# Tuning a minibinder against a bacterial thioesterase-like protein

The target is a putative thioesterase superfamily protein from Megalodesulfovibrio gigas, and the sequence here may cover just one domain. Its binding site combines a helix, an exposed beta strand and the neighboring loops. Our binder has 73 residues.

Target sequence: MVMSHQMLPEDANPYGSVHGGVILKHIDTTGGVAAMRHARTNVVTASIDRVDFLKPVRVGDLAIFTARLEYAGRTSMDVSVSVIGEDLITGRTQHCAQAMLTYVALDRDGHPIPVPPLLLETDEERQRSEAAAARRKRSAEDKKATRQRG

Starting binder: MKEEEIVIYNAKNVYELYSQFLDRVEREHGEGGFSLPSLPFPPNPEAASNTTVILEDRDGEKTRYRLRYVRER

The binder starts with its first helix against the target helix bearing Gly20, Leu24 and Asp28. Its second strand and the following loop run alongside the target strand, from Phe53 to Ile48.

Every structure and binding effect here is inferred by computation, not observed in an experiment. Each mutant carries two substitutions in the binder and is compared with the parent, meaning the best design so far.

1. True or false: the mutant with Tyr15 to Gln and Leu22 to Tyr binds less tightly than the parent. Prediction: true, by a wide margin. Gln15 keeps the packing on target Lys25 and Asp28 and the hydrogen bond to Asp28, while Tyr22 still meets target Gly20 and Phe53. Nearby contacts shift, however, and binder Tyr18 leaves target Leu24. A bulky ring at 22 may unsettle the helix, though either substitution could be responsible. The parent stays.

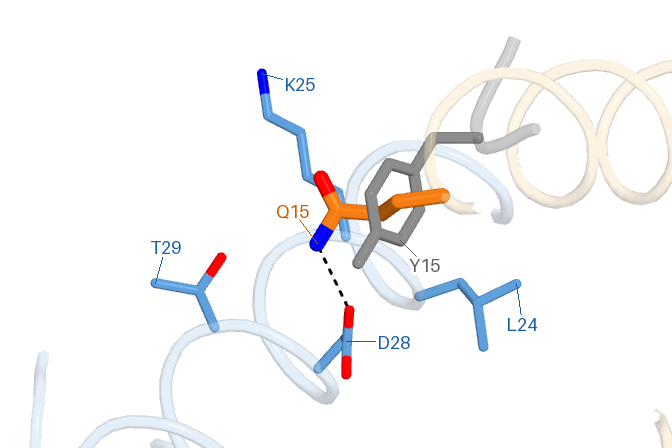
Tyr15 to Gln near target Leu24, Lys25 and Asp28, with the old side chain gray, the new one orange and target residues blue. Dashes in these pictures mark polar contacts in a single prediction; the discussion ignores those that don't recur across predictions.

2. Should I prioritize Tyr18 to Ile with Phe41 to Ile? Prediction: no, binding falls steeply. In the parent, Tyr18 rests on target Leu24, and Phe41 on target Thr45 and Ile48. The mutant has no reliably modelled binding position, so its contacts cannot be read. Replacing both rings with shorter, branched side chains may remove too much hydrophobic support.

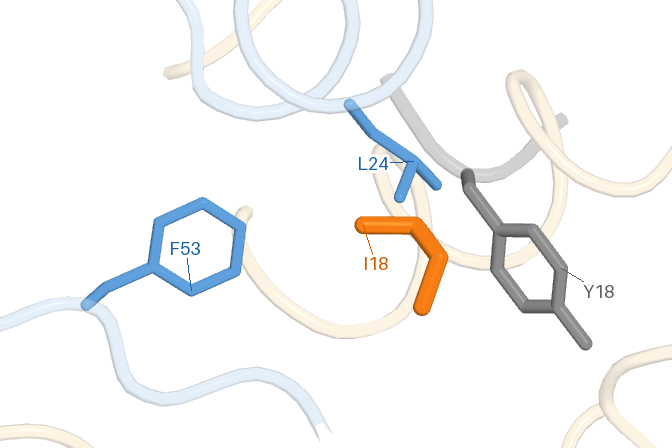
Tyr18 to Ile, with target Leu24 and Phe53.

3. I'm tempted to drop Asp23 to His plus Leu39 to Trp. Would I miss a better binder? Prediction: no, binding declines sharply. Asp23 hydrogen-bonds to target His19 and packs against it, whereas His23 only grazes it. Trp39 keeps leucine's contacts with target Leu24 and Ile48, so its extra bulk finds no new partner. The lost polar contact and crowding are both plausible causes.

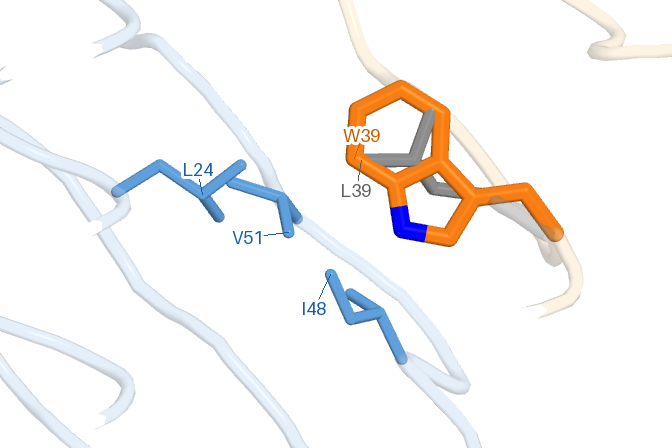
Leu39 to Trp beside target Leu24, Ile48 and Val51.

4. Thinking about Tyr15 to Leu and Glu26 to Gln. Worth it? Prediction: not for binding, which stays about level. Leu15 gives up the hydrogen bond to target Asp28 and lies against target Leu24 and Lys25. Gln26 hydrogen-bonds to the backbone of target Gly20, which Glu26 hardly reaches in this parent. Gains and losses may cancel, and the parent is kept.

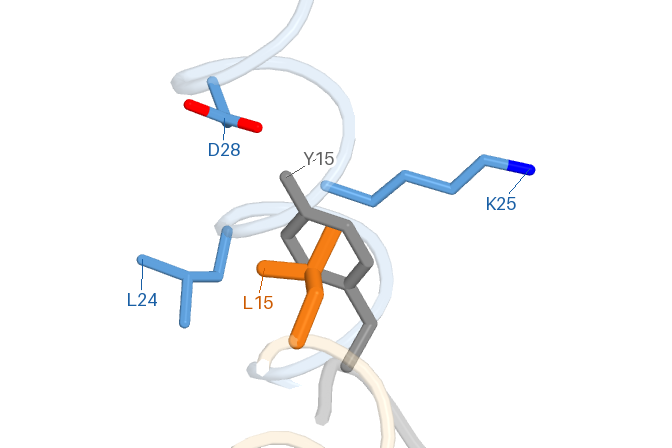
Tyr15 to Leu, with target Leu24, Lys25 and Asp28.

5. True or false: Pro37 to Glu with Ser38 to Asn weakens binding. Prediction: false, it binds more tightly. Both old residues make only glancing contact. Glu37 now forms a salt bridge with target Arg50, and Asn38 makes a backbone hydrogen bond with target Asp49. Proline lacks an amide hydrogen and restricts the backbone, so removing it may help the strands pair, though neither substitution is tested alone. This mutant becomes the parent.

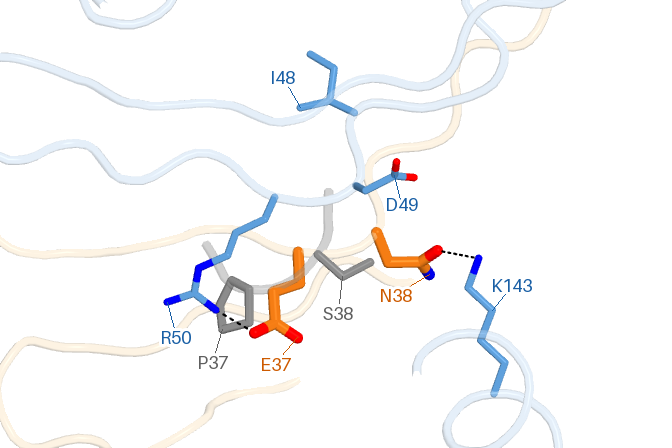
Pro37 to Glu and Ser38 to Asn near target Ile48, Asp49 and Arg50.

6. Do Glu26 to Tyr and Leu36 to Ile together deserve priority? Prediction: no, binding drops a long way. In the new parent, Glu26 hydrogen-bonds to the backbone of target Gly20. Tyr26 loses that bond and just brushes target Phe53. Ile36 keeps its backbone pairing with target Val51 but moves its side-chain contact from Val51 to Phe53. The lost hydrogen bond is the likelier cost.

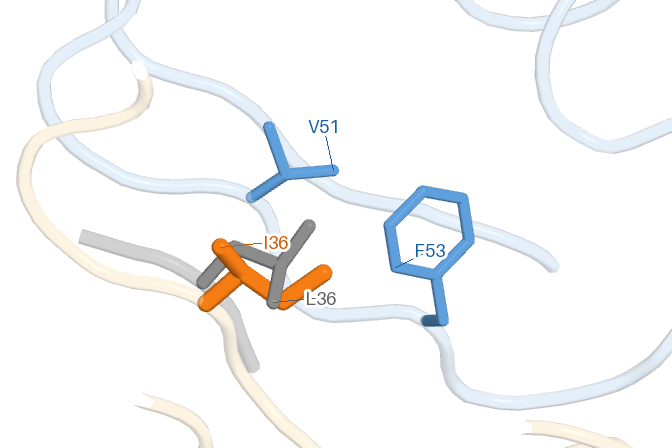
Leu36 to Ile beside target Val51 and Phe53.

7. If I cut Phe34 to Leu plus Glu56 to Gln from the panel, do I lose a better binder? Prediction: no, binding declines. Leu34 keeps the backbone hydrogen bond with target Phe53 but loses the packing that Phe34 provides there. Neutral Gln56 cannot maintain Glu56's salt bridge with target Arg50. Each removes a contact, so the blame could lie with either.

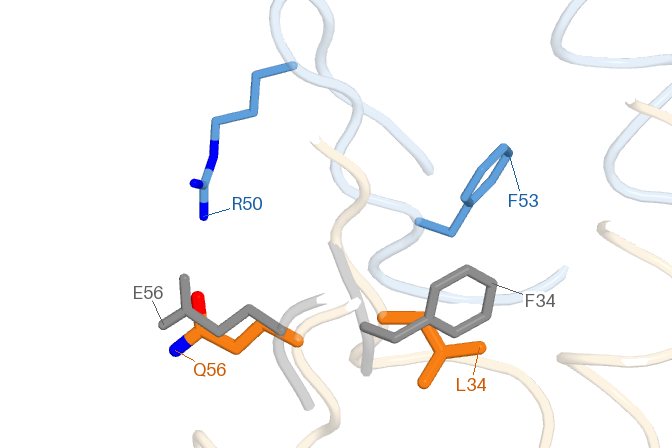
Phe34 to Leu and Glu56 to Gln, with target Arg50 and Phe53.

8. How about Tyr18 to Phe with Phe34 to Glu? Prediction: probably not worth making, as binding falls heavily. Phe18 stays on target Leu24 and also reaches target Ile48. Glu34 retains backbone pairing but no longer packs against target Phe53, and binder Glu26 loses its bond to target Gly20. A carboxylate is a poor partner for a hydrophobic ring, making position 34 the stronger suspect.

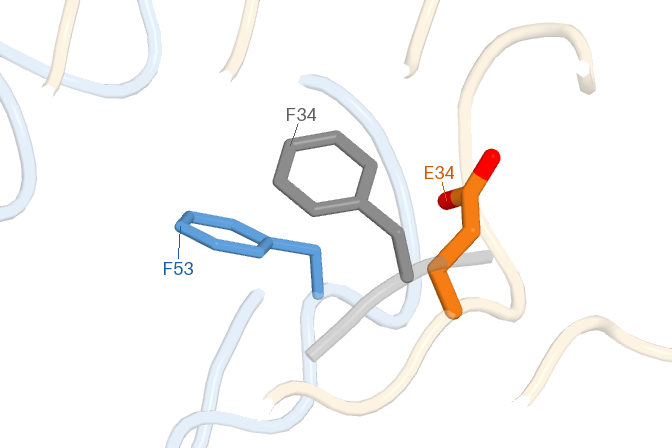
Phe34 to Glu next to target Phe53.

9. True or false: Leu22 to Met with Leu36 to Ile binds less tightly than the parent. Prediction: false, binding improves. Met22 keeps leucine's contacts with target Gly20, Leu24 and Phe53 and adds Gly21. Its flexible, unbranched chain may fit closely over the two glycines. Ile36 again moves from target Val51 onto Phe53, while binder Tyr18 gains target Ile48 and binder Leu39 regains target Leu24.

Both substitutions are carried forward. Ile36 also appears in mutant 6, which points to Tyr26 as the trouble there. The salt bridge from binder Glu56 disappears here, so it seems dispensable.

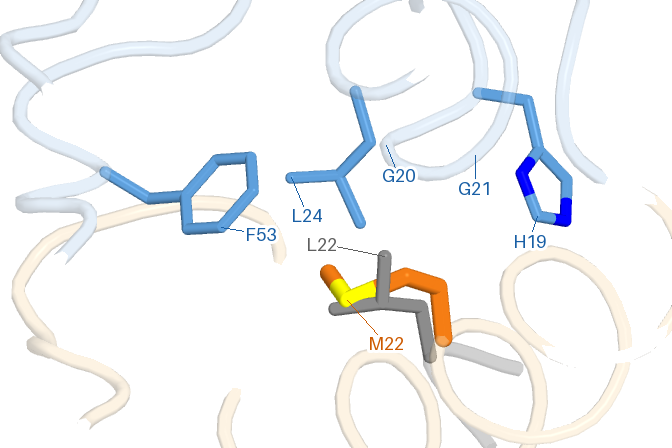
Leu22 to Met among target Gly20, Gly21, Leu24 and Phe53.

10. Should Gly33 to Ile plus Phe41 to Met go high on my list? Prediction: no, binding is far weaker. Gly33 makes backbone hydrogen bonds with target Phe53 and Leu54, and Ile33 trades them for side-chain packing on Phe53. Met41 leaves target Asp28, keeps Thr45 and picks up Ser47 and Ile48. The new packing apparently cannot make up for what is lost.

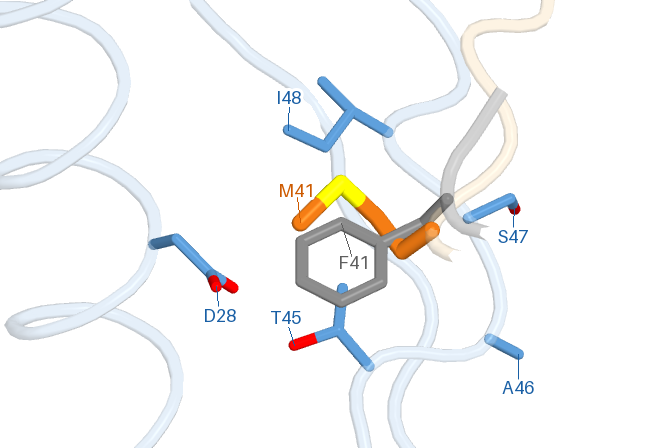
Phe41 to Met, with target Asp28, Thr45, Ser47 and Ile48.

11. I might skip Met22 to Ile with Glu26 to Phe. Am I passing up an improvement? Prediction: no, binding suffers badly. Ile22 loses target Gly21. Glu26 in this parent hydrogen-bonds to both target Asn13 and the Gly20 backbone, whereas Phe26 can only lean on target Phe53. Binder Tyr18 also loses its packing, suggesting that the helix sits differently.

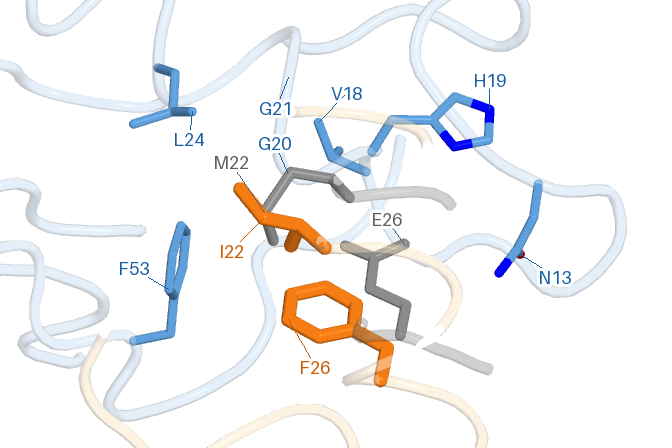
Met22 to Ile and Glu26 to Phe near target Asn13, Gly20, Gly21 and Phe53.

12. Is Ser35 to Thr with Phe41 to Met worth a try? Prediction: probably not, since binding falls. Ser35 hydrogen-bonds to target Arg50 and Asp52. Thr35 keeps the Asp52 bond but merely packs against Arg50, perhaps because its added methyl reorients the hydroxyl. Met41 again exchanges target Asp28 for Ser47 and Ile48.

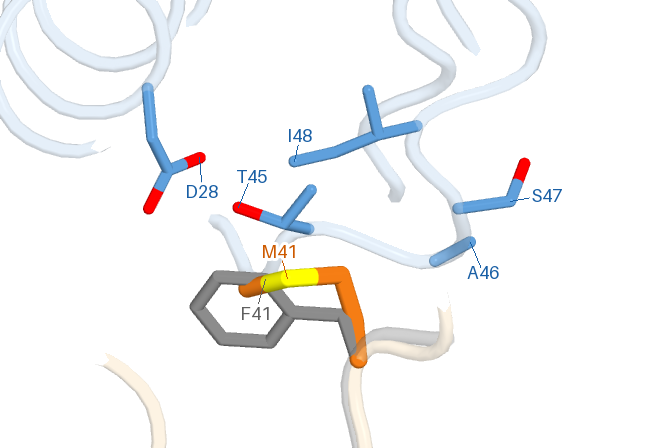
Phe41 to Met alongside target Asp28, Thr45, Ser47 and Ile48.

13. True or false: combining Gly33 to Ile and Ser35 to Thr loosens binding. Prediction: true, it binds less tightly. Ile33 loses the backbone bonds to target Phe53 and Leu54 and scarcely contacts either, while Thr35 again lacks the bond to target Arg50. Glycine may permit a backbone shape that isoleucine resists. All three pairings of Ile33, Thr35 and Met41 fare worse, so no one of them explains every loss.

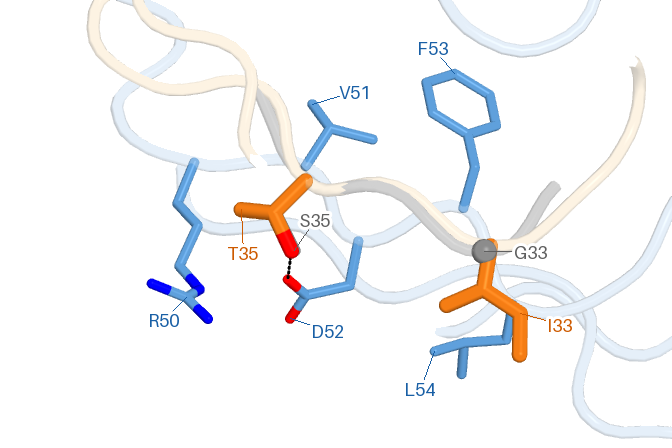
Ser35 to Thr and Gly33 to Ile along target Arg50, Asp52, Phe53 and Leu54.

14. Would you prioritize Glu26 to Leu with Phe41 to Leu? Prediction: no, binding drops substantially. Leu26 cannot hydrogen-bond to target Asn13 or Gly20 through its side chain and finds no lasting contact instead. Leu41 holds target Thr45 but swaps Asp28 for Ile48. Binder Met22 also slips off target Gly21, so the disturbance seems to spread beyond the substituted positions.

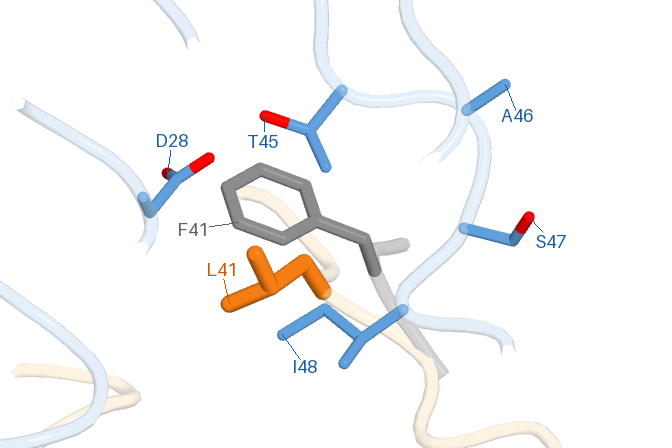
Phe41 to Leu, with target Asp28, Thr45 and Ile48.

15. Suppose I leave out Phe34 to Ile plus Phe41 to Met. Is a better binder lost? Prediction: no, this one is weaker. Ile34 keeps both backbone pairing and packing with target Phe53. Met41 loses target Asp28 but spreads across Thr45, Ala46, Ser47 and Ile48. These contacts do not clearly explain the decline, although flat rings may fit both surfaces better.

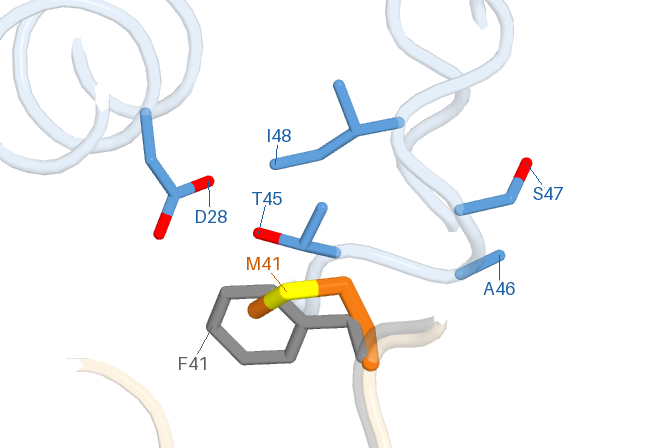
Phe41 to Met near target Asp28, Thr45, Ala46, Ser47 and Ile48.

16. Considering Glu31 to Asp and Ile36 to Phe. Worth making? Prediction: probably not, as binding decreases. Glu31 hydrogen-bonds to target Asn13 and Ser17 and lies against target Tyr15 and Pro56. Asp31, one carbon shorter, keeps Ser17 and Pro56 but loses the other two. Phe36 has the same partners as Ile36, so reduced reach at 31 is the more visible cause.

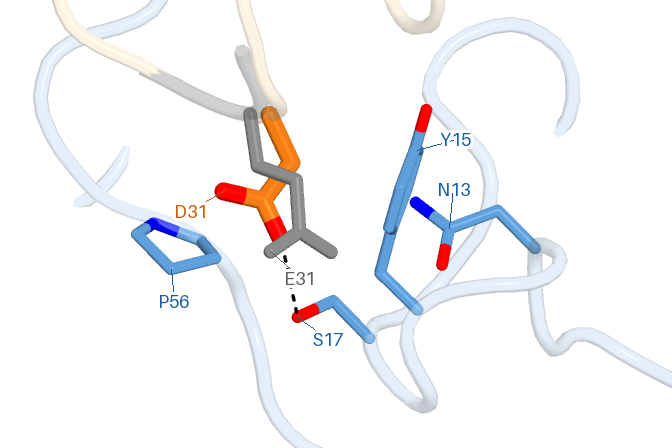
Glu31 to Asp among target Asn13, Tyr15, Ser17 and Pro56.

17. True or false: Arg27 to His with Glu37 to Leu binds less tightly than the parent. Prediction: false, binding is roughly equal. Position 27 only skims target Tyr15 either way. Leu37 replaces the salt bridge to target Arg50 with packing against the same residue. This suggests that the gain in mutant 5 need not depend on Glu37's charge. The parent stays.

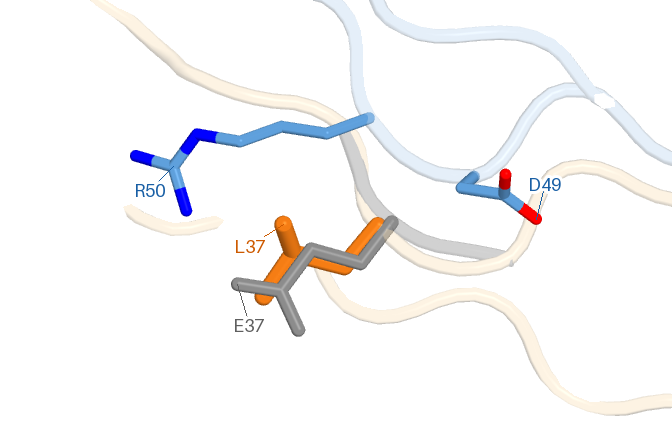
Glu37 to Leu beside target Asp49 and Arg50.

18. Should I favor Met22 to Tyr with Glu26 to Tyr? Prediction: no, binding is much weaker. Tyr22 keeps target Gly20 and Phe53 but loses Gly21 and Leu24. Tyr26 rests on target Tyr15 in place of the hydrogen bonds to Asn13 and Gly20, and binder Glu31 loses target Asn13 and Tyr15. Two large rings probably fit poorly where the helices approach closely.

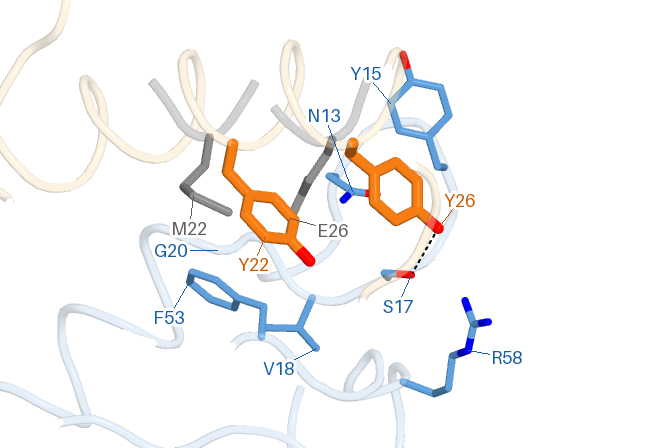
Met22 to Tyr and Glu26 to Tyr near target Asn13, Tyr15, Gly20 and Phe53.

19. I'm inclined to drop Glu26 to His plus Leu39 to Phe. Would that cost me a better binder? Prediction: no, binding declines steeply. His26 keeps the hydrogen bond to target Gly20 but loses target Asn13. Phe39 preserves leucine's contacts and adds target Val51. Such modest changes do not fully explain the drop, though a ring at 39 may crowd the interface, as tryptophan may in mutant 3.

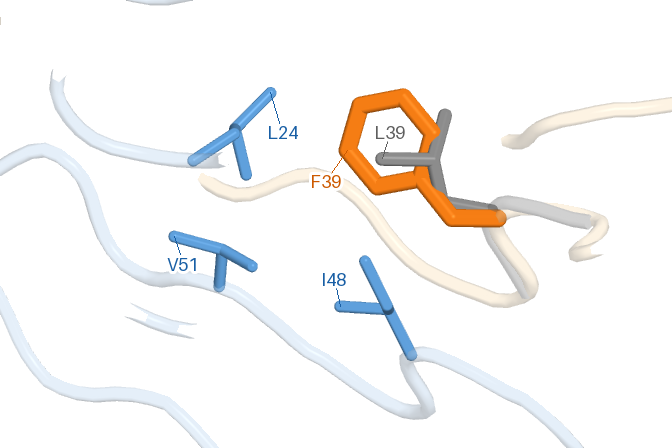
Leu39 to Phe, with target Leu24, Ile48 and Val51.

The best design overall is mutant 9, carrying Leu22 to Met, Leu36 to Ile, Pro37 to Glu and Ser38 to Asn. It is predicted to bind far better than the starting design, with a confidently modelled interface.

Final binder: MKEEEIVIYNAKNVYELYSQFMDRVEREHGEGGFSIENLPFPPNPEAASNTTVILEDRDGEKTRYRLRYVRER

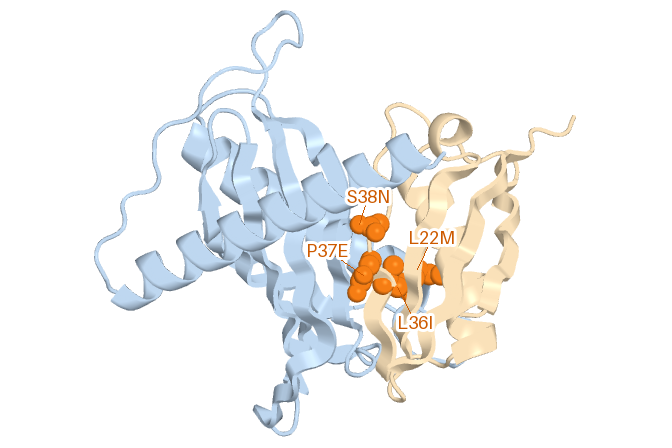
The final complex, with the target pale blue, the binder pale orange and side chains that differ from the start as orange spheres.

So what does this target want? Because substitutions come in pairs, preferences at single positions remain inferences. The predictions favor a binder strand that pairs with the target backbone from Ile48 to Leu54. It has glycine at 33, phenylalanine at 34 and isoleucine at 36 against target Phe53, and serine at 35 for target Arg50 and Asp52. Glutamate or leucine appears to serve at 37, followed by Asn38.

On the binder helix, the predictions favor flexible methionine at 22 over the target's glycines and an aromatic residue at 18 against target Leu24 and Ile48. Binder Leu39 shares that hydrophobic patch, and Phe41 covers target Asp28 and Thr45. Polar side chains complete the interface: Asp23 for target His19, Glu26 for target Asn13 and Gly20, and Glu31 for target Asn13 and Ser17. Binder Tyr15 bonds to target Asp28, though leucine seems tolerable there, as does glutamine at 26.

The predictions argue against rings at 22, 26 or 39, hydrophobic residues at 26, branched side chains at 33 or 35, a shorter acid at 31, and giving up the phenylalanines at 34 and 41.